# Minibinder replacements against nitrogenase

The target is nitrogenase.

Target sequence: MKKIAIYGKGGIGKSTTVSNVSAAMAEMGLTVMQIGCDPKADSTRNLTGGKNIPTVLDTLREKGDIELDDLVFKSSTGVLCVESGGPVPGVGCAGRGIITAFEKLEELDAYEIYKPDVILYDVLGDVVCGGFAMPIRGGYADEVCIVTSGEMMSLYAATNIAHAVKSFGKRGYASLRGLILNSKKIENEQELVRKVAEEIETPVIHSMERDPYVQKAEALGKTVVEAFPECDMAKHYGTLAKILLEGGK

Starting binder sequence: LEKLERDFFEAQEEMLQQALDFARAADDGDDDDDDDADDVRPYFFTILHFHRFMRRYFRDLARRQ

Backbone model:
């Protein structure tokens, strides 16, 4: 079972990337679970028909008896979808909902029952604190990927995440697998990202450009891989999926 | 080159504000976990590290032009 956490600054196309990779892996015949670890709870939206699914936190607040079918939703592409949900107002670090969600999934034996081949954690990567660090510190993920562009705040966030992962890696936690470039066609972007990758001592494992098919698929409530399987962008996501399955451990 | 430097300088205020917000969250939100202070320290180190890296990058880029 491969367990990969994917971090990146908000607005960088991380959830789009993760959802298309999940769909590509499912098309290969793998059982894939995607867990949204972002307060916006829209990680899996393009897997579930353009609609947000109930979050773990909302479900816990609203129901007394909780079953896995209340928390885990199978997409049209066969991906098992989970959304942790956001923090309750007035509760500490924004990432505590991730802790609660992971604990509930374990309590209900989600991983033993579904037996996924791959778990992808789609994590908001601006901050690596308590709950947002849980995929790394909790032993849930073995590898970390960082989605970035050549934008300054995206690169800064990537540096923060990489530093945190390397700090935790010395304790036997997850290791940094590499950067995934979602290109914004910024001046000197390829060279700058390569230099940042060198500075943080990790490879750029795949690079992709913005493609109109992404927006077209989203208008249909679908991933590119499902909606336009023959287009070049779908092939790029398929290549990334293979890289993630072959890399690391 | 000049646009990249401007983008970097404009982003520095946001980087600092993010680090300060993180420090305030650690100070307020000693929730159930005592390692929040450790999270803040790497954050400040990273802003200094990134600044030094970008200044070096701009210097090297300017020498080639």
């Amino acid at each position: 079972m491969k367990k990969i956490a994917i971090y990146g600054k908000g607005g960088i196309g991380k959830s789009t990337t993760v959802s298309n990779v999940s769909a590509a892996m499912a098309e290969m015949g793998l059982t894939v679970m995607q867990i949204g670890c972002d307060p916006k709870a829209d990680s899996t939206r393009n897997l579930t028909g353009g609609k947000n699914i109930p979050t773990v936190l909302d479900t816990l607040r609203e129901k007394g008896d909780i079953e896995l079918d209340d928390l885990v939703f199978k997409s049209s592409t066969g991906v098992l979808c989970v959304e942790s949900g956001g923090p309750v107002p007035g509760v500490g670090c924004a990432g505590r909902g991730i802790i609660t969600a992971f604990e509930k999934l374990e309590e209900l034996d989600a991983y033993e029952i579904y037996k996924p081949d791959v778990i992808l954690y789609d994590v908001l990567g601006d901050v690596v604190c308590g709950g947002f660090a849980m995929p790394i510190r909790g032993g849930y993920a073995d590898e970390v990927c960082i989605v970035t562009s050549g934008e300054m705040m995206s690169l800064y966030a990537a540096t923060n995440i990489a530093h945190a992962v390397k700090s935790f890696g010395k304790r036997g936690y997850a290791s940094l697998r590499g950067l995934i470039l979602n290109s914004k066609k910024i001046e000197n972007e390829q060279e700058l990202v390569r230099k940042v990758a060198e500075e943080i001592e990790t490879p750029v494992i795949h690079s992709m450009e913005r493609d109109p098919y992404v927006q077209k698929a989203e208008a249909l409530g679908k991933t590119v891989v499902e909606a336009f399987p023959e287009c070049d962008m779908a092939k790029h996501y398929g290549t990334l999926a293979k890289i993630l399955l072959e890399g690391g451990k | 080159l000049e646009k990249l430097e401007r983008d970097f300088f404009e982003a520095q205020e946001e980087m600092l504000q993010q680090a300060l917000d993180f420090a305030r969250a650690a100070d307020d939100g000693d929730d159930d976990d005592d390692d929040d202070a450790d999270d803040v320290r790497p954050y400040f180190f990273t802003i200094l590290h990134f600044h030094r890296f970008m200044r070096r990058y701009f210097r090297d880029l300017a020498r080639r032009q």

All structures and binding effects described here are computed predictions, not measurements.

## 1. Leu4→Phe, Ala11→His, Ile47→Asn, Leu61→Ile

In the binder's first helix, Leu4 rests on target Asn188 and Ala11 on Met152 and Met153. In its second, Ile47 meets target Tyr156, while Leu61 grazes Asn188 and Glu191. The candidate is predicted to bind much more weakly and is dropped. It has no reliable pose, so crowding by histidine and lost nonpolar contact at position 47 are only possibilities.

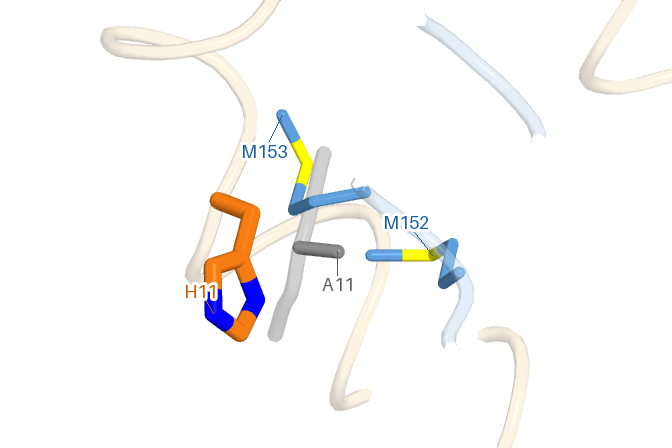
Binder Ala11→His beside target Met152 and Met153, with the old side chain gray, the new one orange and target residues blue. Throughout, dashed lines are the polar contacts of just the one model drawn; the text goes by what most predictions agree on, which may be fewer bonds.

## 2. Thr46→Ser

Thr46, in the binder's second helix, lies against target Thr159 and Asn160. Predicted binding is essentially unchanged, and the parent sequence stays. Serine loses Thr159 but touches and hydrogen-bonds to Asn160, which may offset the missing methyl group.

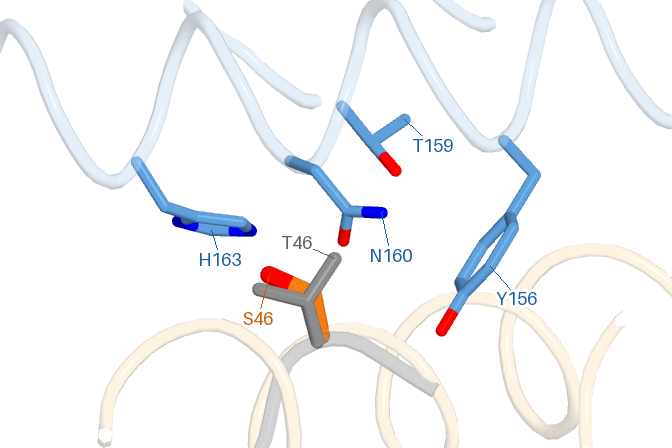
Binder Thr46→Ser with target Tyr156, Thr159, Asn160 and His163.

## 3. Leu1→Ile, Asp39→Glu, Pro42→His

The binder's terminal Leu1 brushes target Glu187. In the second helix, Asp39 just reaches target Gly130 and Phe168, and Pro42 has no lasting contact. This candidate is predicted to bind about as tightly as the parent sequence and is not kept.

Ile1 has no steady partner. Glu39 meets target Cys129 and hydrogen-bonds to the Gly130 backbone, while His42 bonds to Asn160 and lies on His163 and Ala164. Binder Phe50 gains target Met152, but Met15 loses it and Tyr43 leaves Asn160, so gains and losses may cancel.

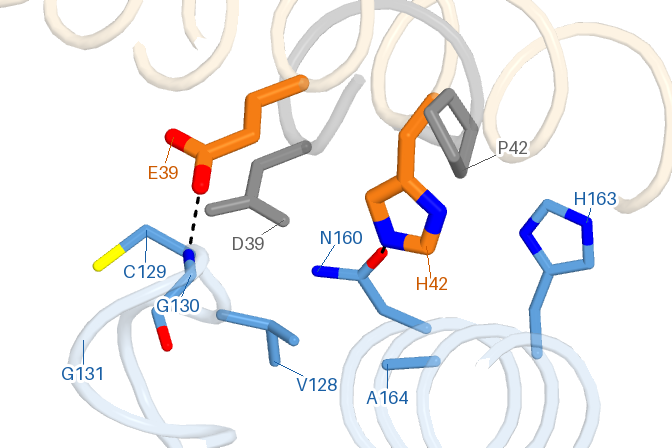
Binder Asp39→Glu and Pro42→His with target Cys129, Gly130, Asn160, His163 and Ala164.

## 4. Leu1→Val, Leu4→Lys, Phe22→Tyr, Asp39→Ser

Binder Leu1 and Asp39 make only glancing contacts, whereas Leu4 touches target Asn188 and first-helix Phe22 covers target Val127 and Cys129. Much weaker binding is predicted, and the replacements are discarded. With no dependable pose, the loss cannot be traced to any one of them.

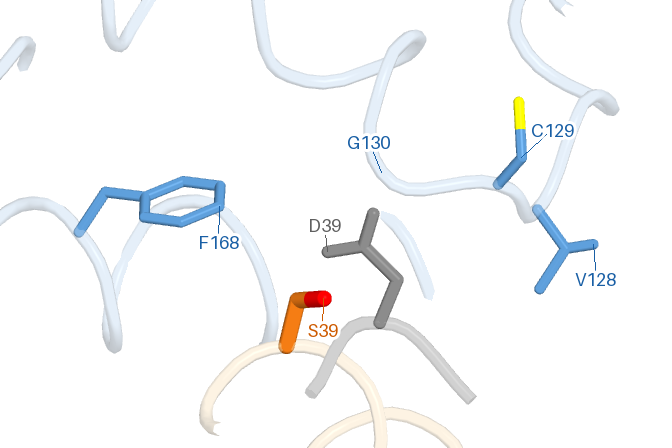
Binder Asp39→Ser with target Val128, Cys129, Gly130 and Phe168.

## 5. Arg64→Tyr

Near the binder's C-terminus, Arg64 forms a salt bridge with target Glu191. The candidate is predicted to bind more weakly, so arginine stays. Tyr64 finds no steady partner, and binder Tyr57 no longer rests on Glu191. Small contact shifts at binder Leu4 and Asp39 apparently cannot make up for the lost charge pair.

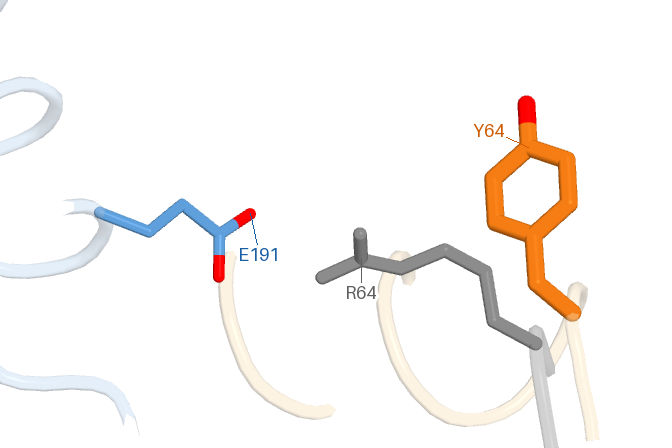
Binder Arg64→Tyr with target Glu191.

## 6. Glu14→Gln, Phe22→Gln, Pro42→Ile, His51→Ser

On the binder's first helix, Glu14 touches target Met153, and Phe22 touches Val127 and Cys129. Second-helix Pro42 and His51 have no regular partners. Tighter binding is predicted, and this candidate becomes the parent sequence.

Gln14 keeps target Met153, Gln22 only skims Cys129, Ser51 stays unengaged, and Ile42 settles on Ala164. Binder Asp39 gains target Cys129 and a salt bridge to Arg137, while Leu4 moves from Asn188 to Met152, which Met15 leaves. Replacing proline may steady the helix and add nonpolar contact, but no replacement is tested alone.

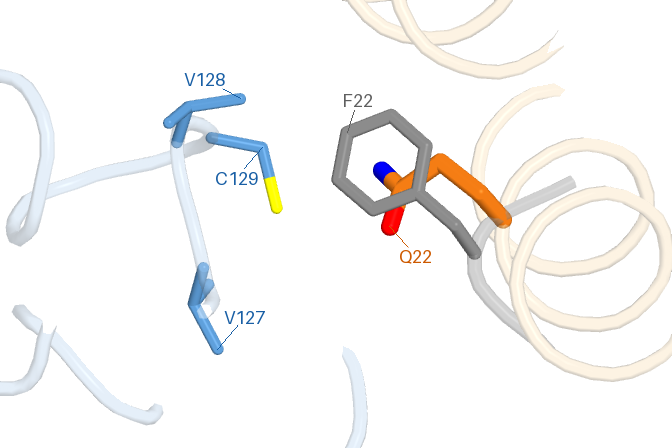
Binder Phe22→Gln with target Val127, Val128 and Cys129.

## 7. Asp7→Tyr, Tyr43→Phe, Phe53→Tyr

Binder Asp7, in the first helix, grazes target Met152. In the second, Tyr43 touches target Val128 and Asn160 and hydrogen-bonds to Tyr156 through a backbone atom, while Phe53 sits among Leu192, Lys195, Val196 and Glu199. The candidate is predicted to bind far more weakly and is set aside. No trustworthy pose emerges. Position 43 may need a polar tip, or a hydroxyl may suit the largely nonpolar contacts at 53 poorly.

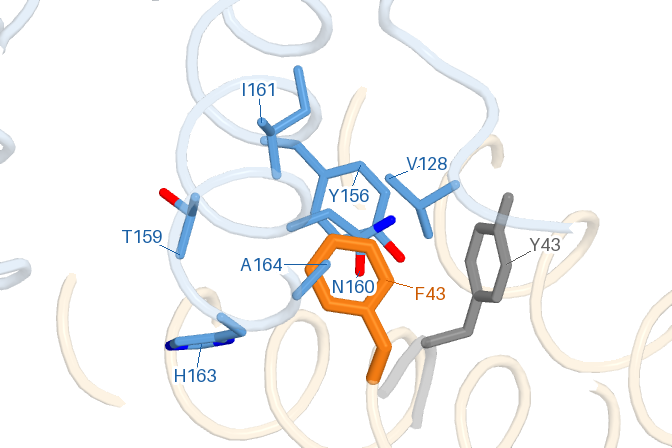
Binder Tyr43→Phe, overlaid on the parent sequence's pose, near target Val128, Tyr156 and Asn160.

## 8. Leu4→Ile, Ala25→Glu, Phe53→Leu, Arg64→Phe

Binder Leu4 now rests on target Met152 and Leu192, and first-helix Ala25 has no steady contact. Phe53 occupies the site around target Val196, and Arg64 pairs with Glu191. Predicted binding is much weaker, leaving the parent sequence in place. The pose is uncertain. Removing the salt bridge probably contributes, as in candidate 5, and leucine may fill the site at 53 less well.

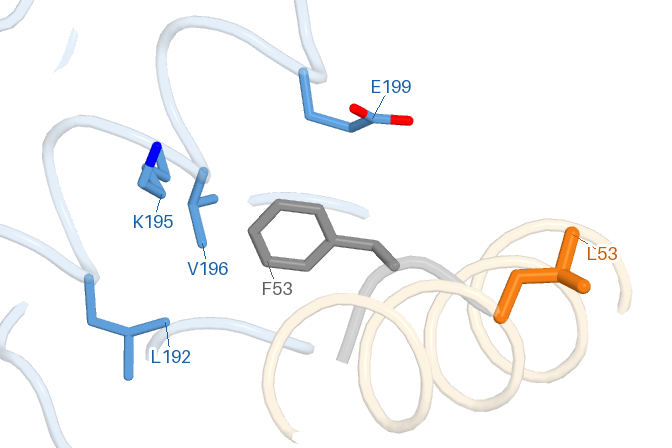
Binder Phe53→Leu, overlaid on the parent sequence's pose, with target Leu192, Lys195, Val196 and Glu199.

## 9. Leu4→Tyr, Phe8→Met, Met15→Ile, Ala25→Val

All four positions lie in the binder's first helix. Leu4 touches target Met152 and Leu192, Phe8 touches Met152, Met15 touches Met153 and Tyr156, and Ala25 is unengaged. This combination is predicted to bind far more weakly and is not adopted. It lacks a credible pose, perhaps because three side chains on one nonpolar face change shape together.

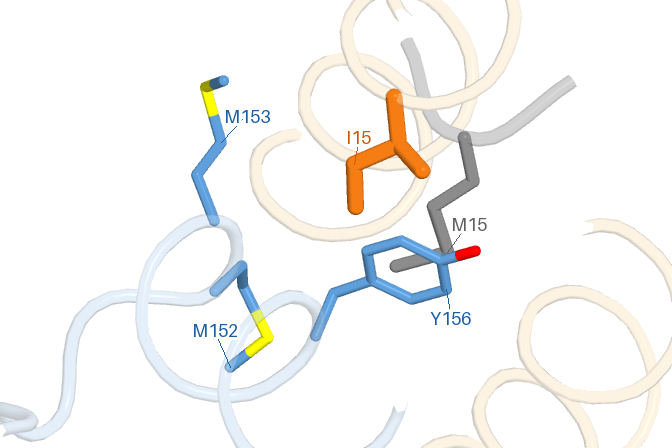
Binder Met15→Ile with target Met152, Met153 and Tyr156.

## 10. Met15→Ala, Asp39→Leu, Tyr57→Phe

Binder Met15 lies on target Met153 and Tyr156, and Asp39 touches Cys129 and pairs with Arg137. Second-helix Tyr57 hydrogen-bonds to target Glu191 and rests against it, Leu192 and Lys195. The prediction shows no appreciable change in binding, and the parent sequence is retained.

Ala15 keeps only target Tyr156, and Phe57 keeps its packing without the hydrogen bond. Leu39 trades the salt bridge for a nonpolar patch of target Val128, Cys129 and Phe168. A gain there could be masking losses at the other two positions.

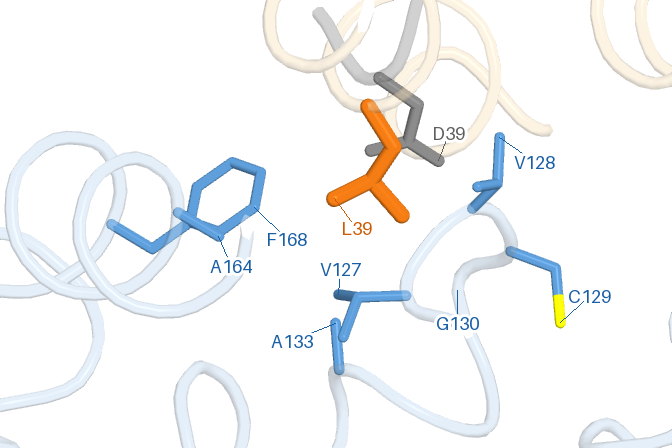
Binder Asp39→Leu with target Val128, Cys129 and Phe168.

## 11. Leu4→Glu, Ala11→Gly, Ala25→Met, Leu61→Ala

Binder Leu4 contacts target Met152 and Leu192, and Ala11 contacts Met152 and Met153. Ala25 has no stable partner, and Leu61 brushes target Asn188. The candidate is predicted to bind much more weakly and is dropped. Its pose is unresolved, though a charge against nonpolar residues and a helix-loosening glycine are plausible liabilities.

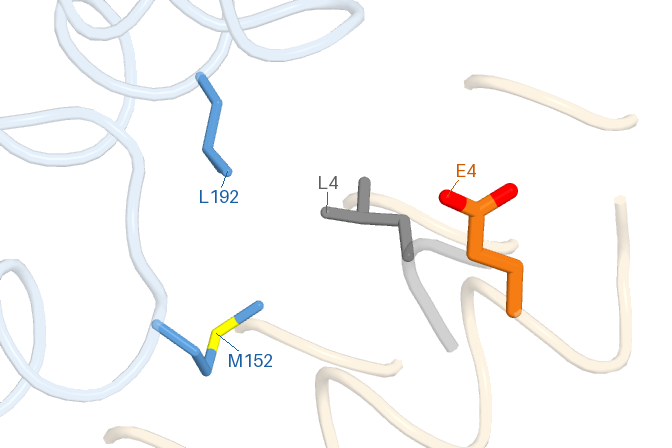
Binder Leu4→Glu, overlaid on the parent sequence's pose, with target Met152 and Leu192.

## 12. Gly29→Asp, Asp38→Glu, Asp39→Leu

Neither Gly29, in the binder's connecting loop, nor second-helix Asp38 holds a target contact. Asp39 touches target Cys129 and pairs with Arg137. The candidate is predicted to bind more tightly, and all three replacements carry forward.

Asp29 remains unengaged, but the longer Glu38 hydrogen-bonds to target Ser167, and Leu39 nestles against Val128, Cys129, Ala133 and Phe168. Binder Asp35 gains target Phe168 and a salt bridge to Arg171, and Ile42 reaches His163. Better nonpolar coverage and added polar bonds probably combine, although their shares cannot be separated.

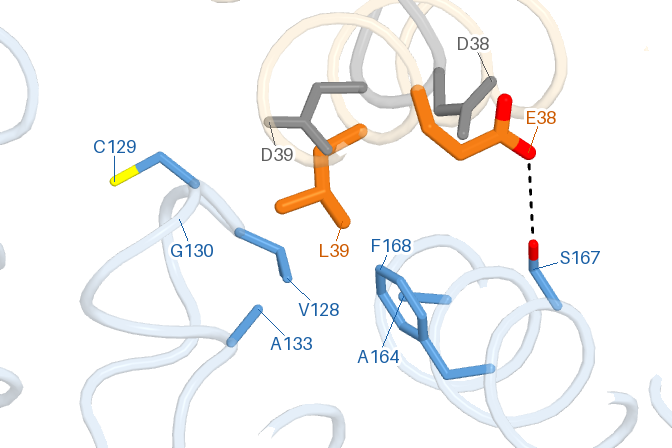
Binder Asp39→Leu and Asp38→Glu with target Val128, Cys129, Ala133, Ser167 and Phe168.

## 13. Tyr43→Arg

Binder Tyr43 now rests on target Tyr156 and Asn160. With arginine, tighter binding is predicted, giving a new parent sequence. Arg43 keeps target Asn160, hydrogen-bonds to Tyr156 and forms a salt bridge with Asp126. Its long, positively charged side chain likely explains the gain, which comes despite binder Asp35 losing target Arg171.

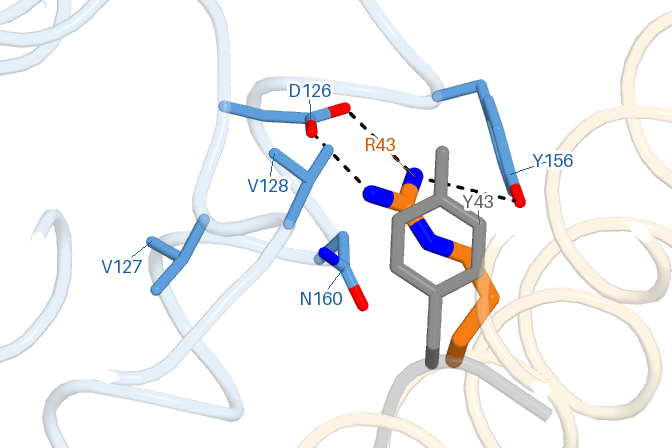
Binder Tyr43→Arg with target Asp126, Tyr156 and Asn160.

## 14. His49→Ser

His49, in the binder's second helix, touches and hydrogen-bonds to target His163 and Glu199. Predicted binding stays about level, and histidine is kept. Ser49 only grazes target His163, while binder Phe50 picks up Thr159. The lost bonds may be worth little beyond those that water would supply.

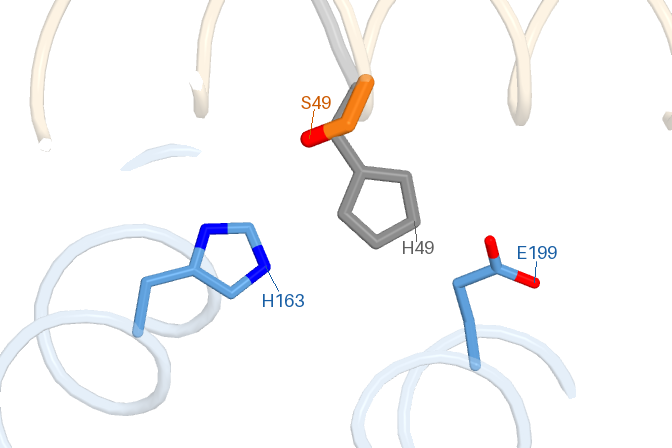
Binder His49→Ser with target His163 and Glu199.

## 15. Ala11→Asp, Asp31→Leu, Leu39→Tyr

Binder Ala11 sits against target Met152 and Met153, loop residue Asp31 has no steady partner, and Leu39 meets target Val127, Cys129 and Phe168. Far weaker binding is predicted, and the parent sequence stands.

Asp11 keeps only target Met153, and Leu31 skims Arg96. Tyr39 contacts target Cys129, Gly130, Ala133 and Phe168 and hydrogen-bonds to the Gly130 backbone. Binder Asp35 regains target Arg171, but Asp36 loses its bond to Gly130, Tyr57 its bond to Glu191, and Arg43 its contact with Asn160. Charge beside the methionines or extra bulk at 39 could be responsible.

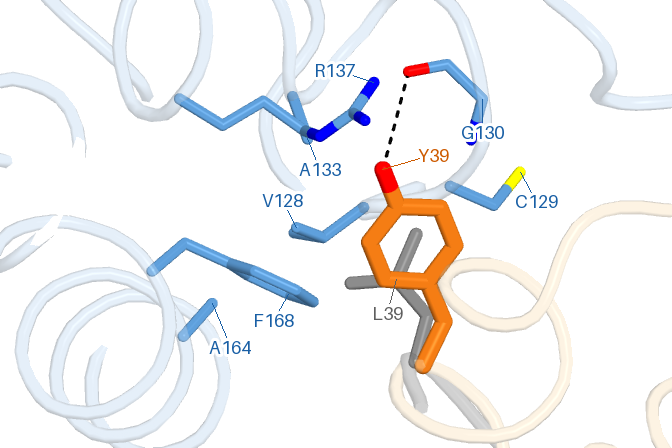
Binder Leu39→Tyr with target Cys129, Gly130, Ala133 and Phe168.

## The final design and what the target favors

Candidate 13 is the best overall and is predicted to bind much more tightly than the starting binder, with a confidently modelled interface. It carries Glu14→Gln, Phe22→Gln, Gly29→Asp, Asp38→Glu, Asp39→Leu, Pro42→Ile, Tyr43→Arg and His51→Ser.

Final sequence: LEKLERDFFEAQEQMLQQALDQARAADDDDDDDDDDAELVRIRFFTILHFSRFMRRYFRDLARRQ

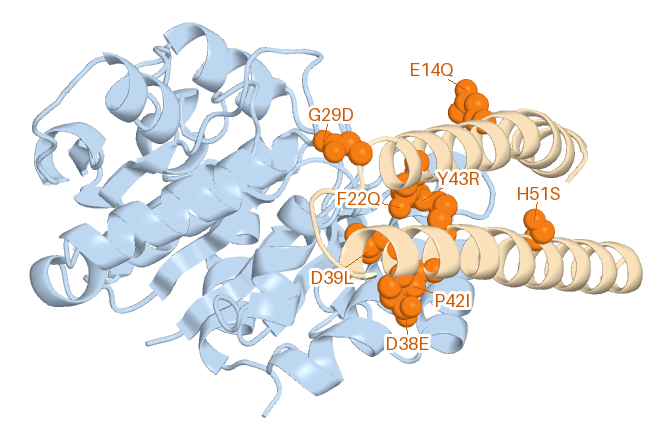
The final complex, with the target pale blue, the binder pale orange and side chains that differ from the start as orange spheres.

The predictions favor a nonpolar core. Binder Leu4, Phe8, Ala11, Met15, Ile47, Phe50 and Met54 cover the target surface formed by Met152, Met153, Tyr156 and Leu192, while aromatic Phe53 and Tyr57 lie along Leu192 and Lys195. Medium-sized aliphatic side chains appear to suit binder position 39, by target Cys129 and Phe168, and position 42, by Ala164.

Around this core, the predictions favor complementary charges and hydrogen bonds. The clearest cases, each tested alone, are binder Arg43 opposite target Asp126 and Arg64 opposite Glu191. Binder Arg56 also pairs with target Glu199, Asp35 with Arg137, and Glu38 with Ser167. Binder positions 46 and 49 each tolerate serine.

The predictions argue against giving up the positive charge at binder position 64. They also suggest caution with Leu4, Ala11 and Phe53: every candidate altering one of them is predicted to bind far more weakly, though always with other replacements present.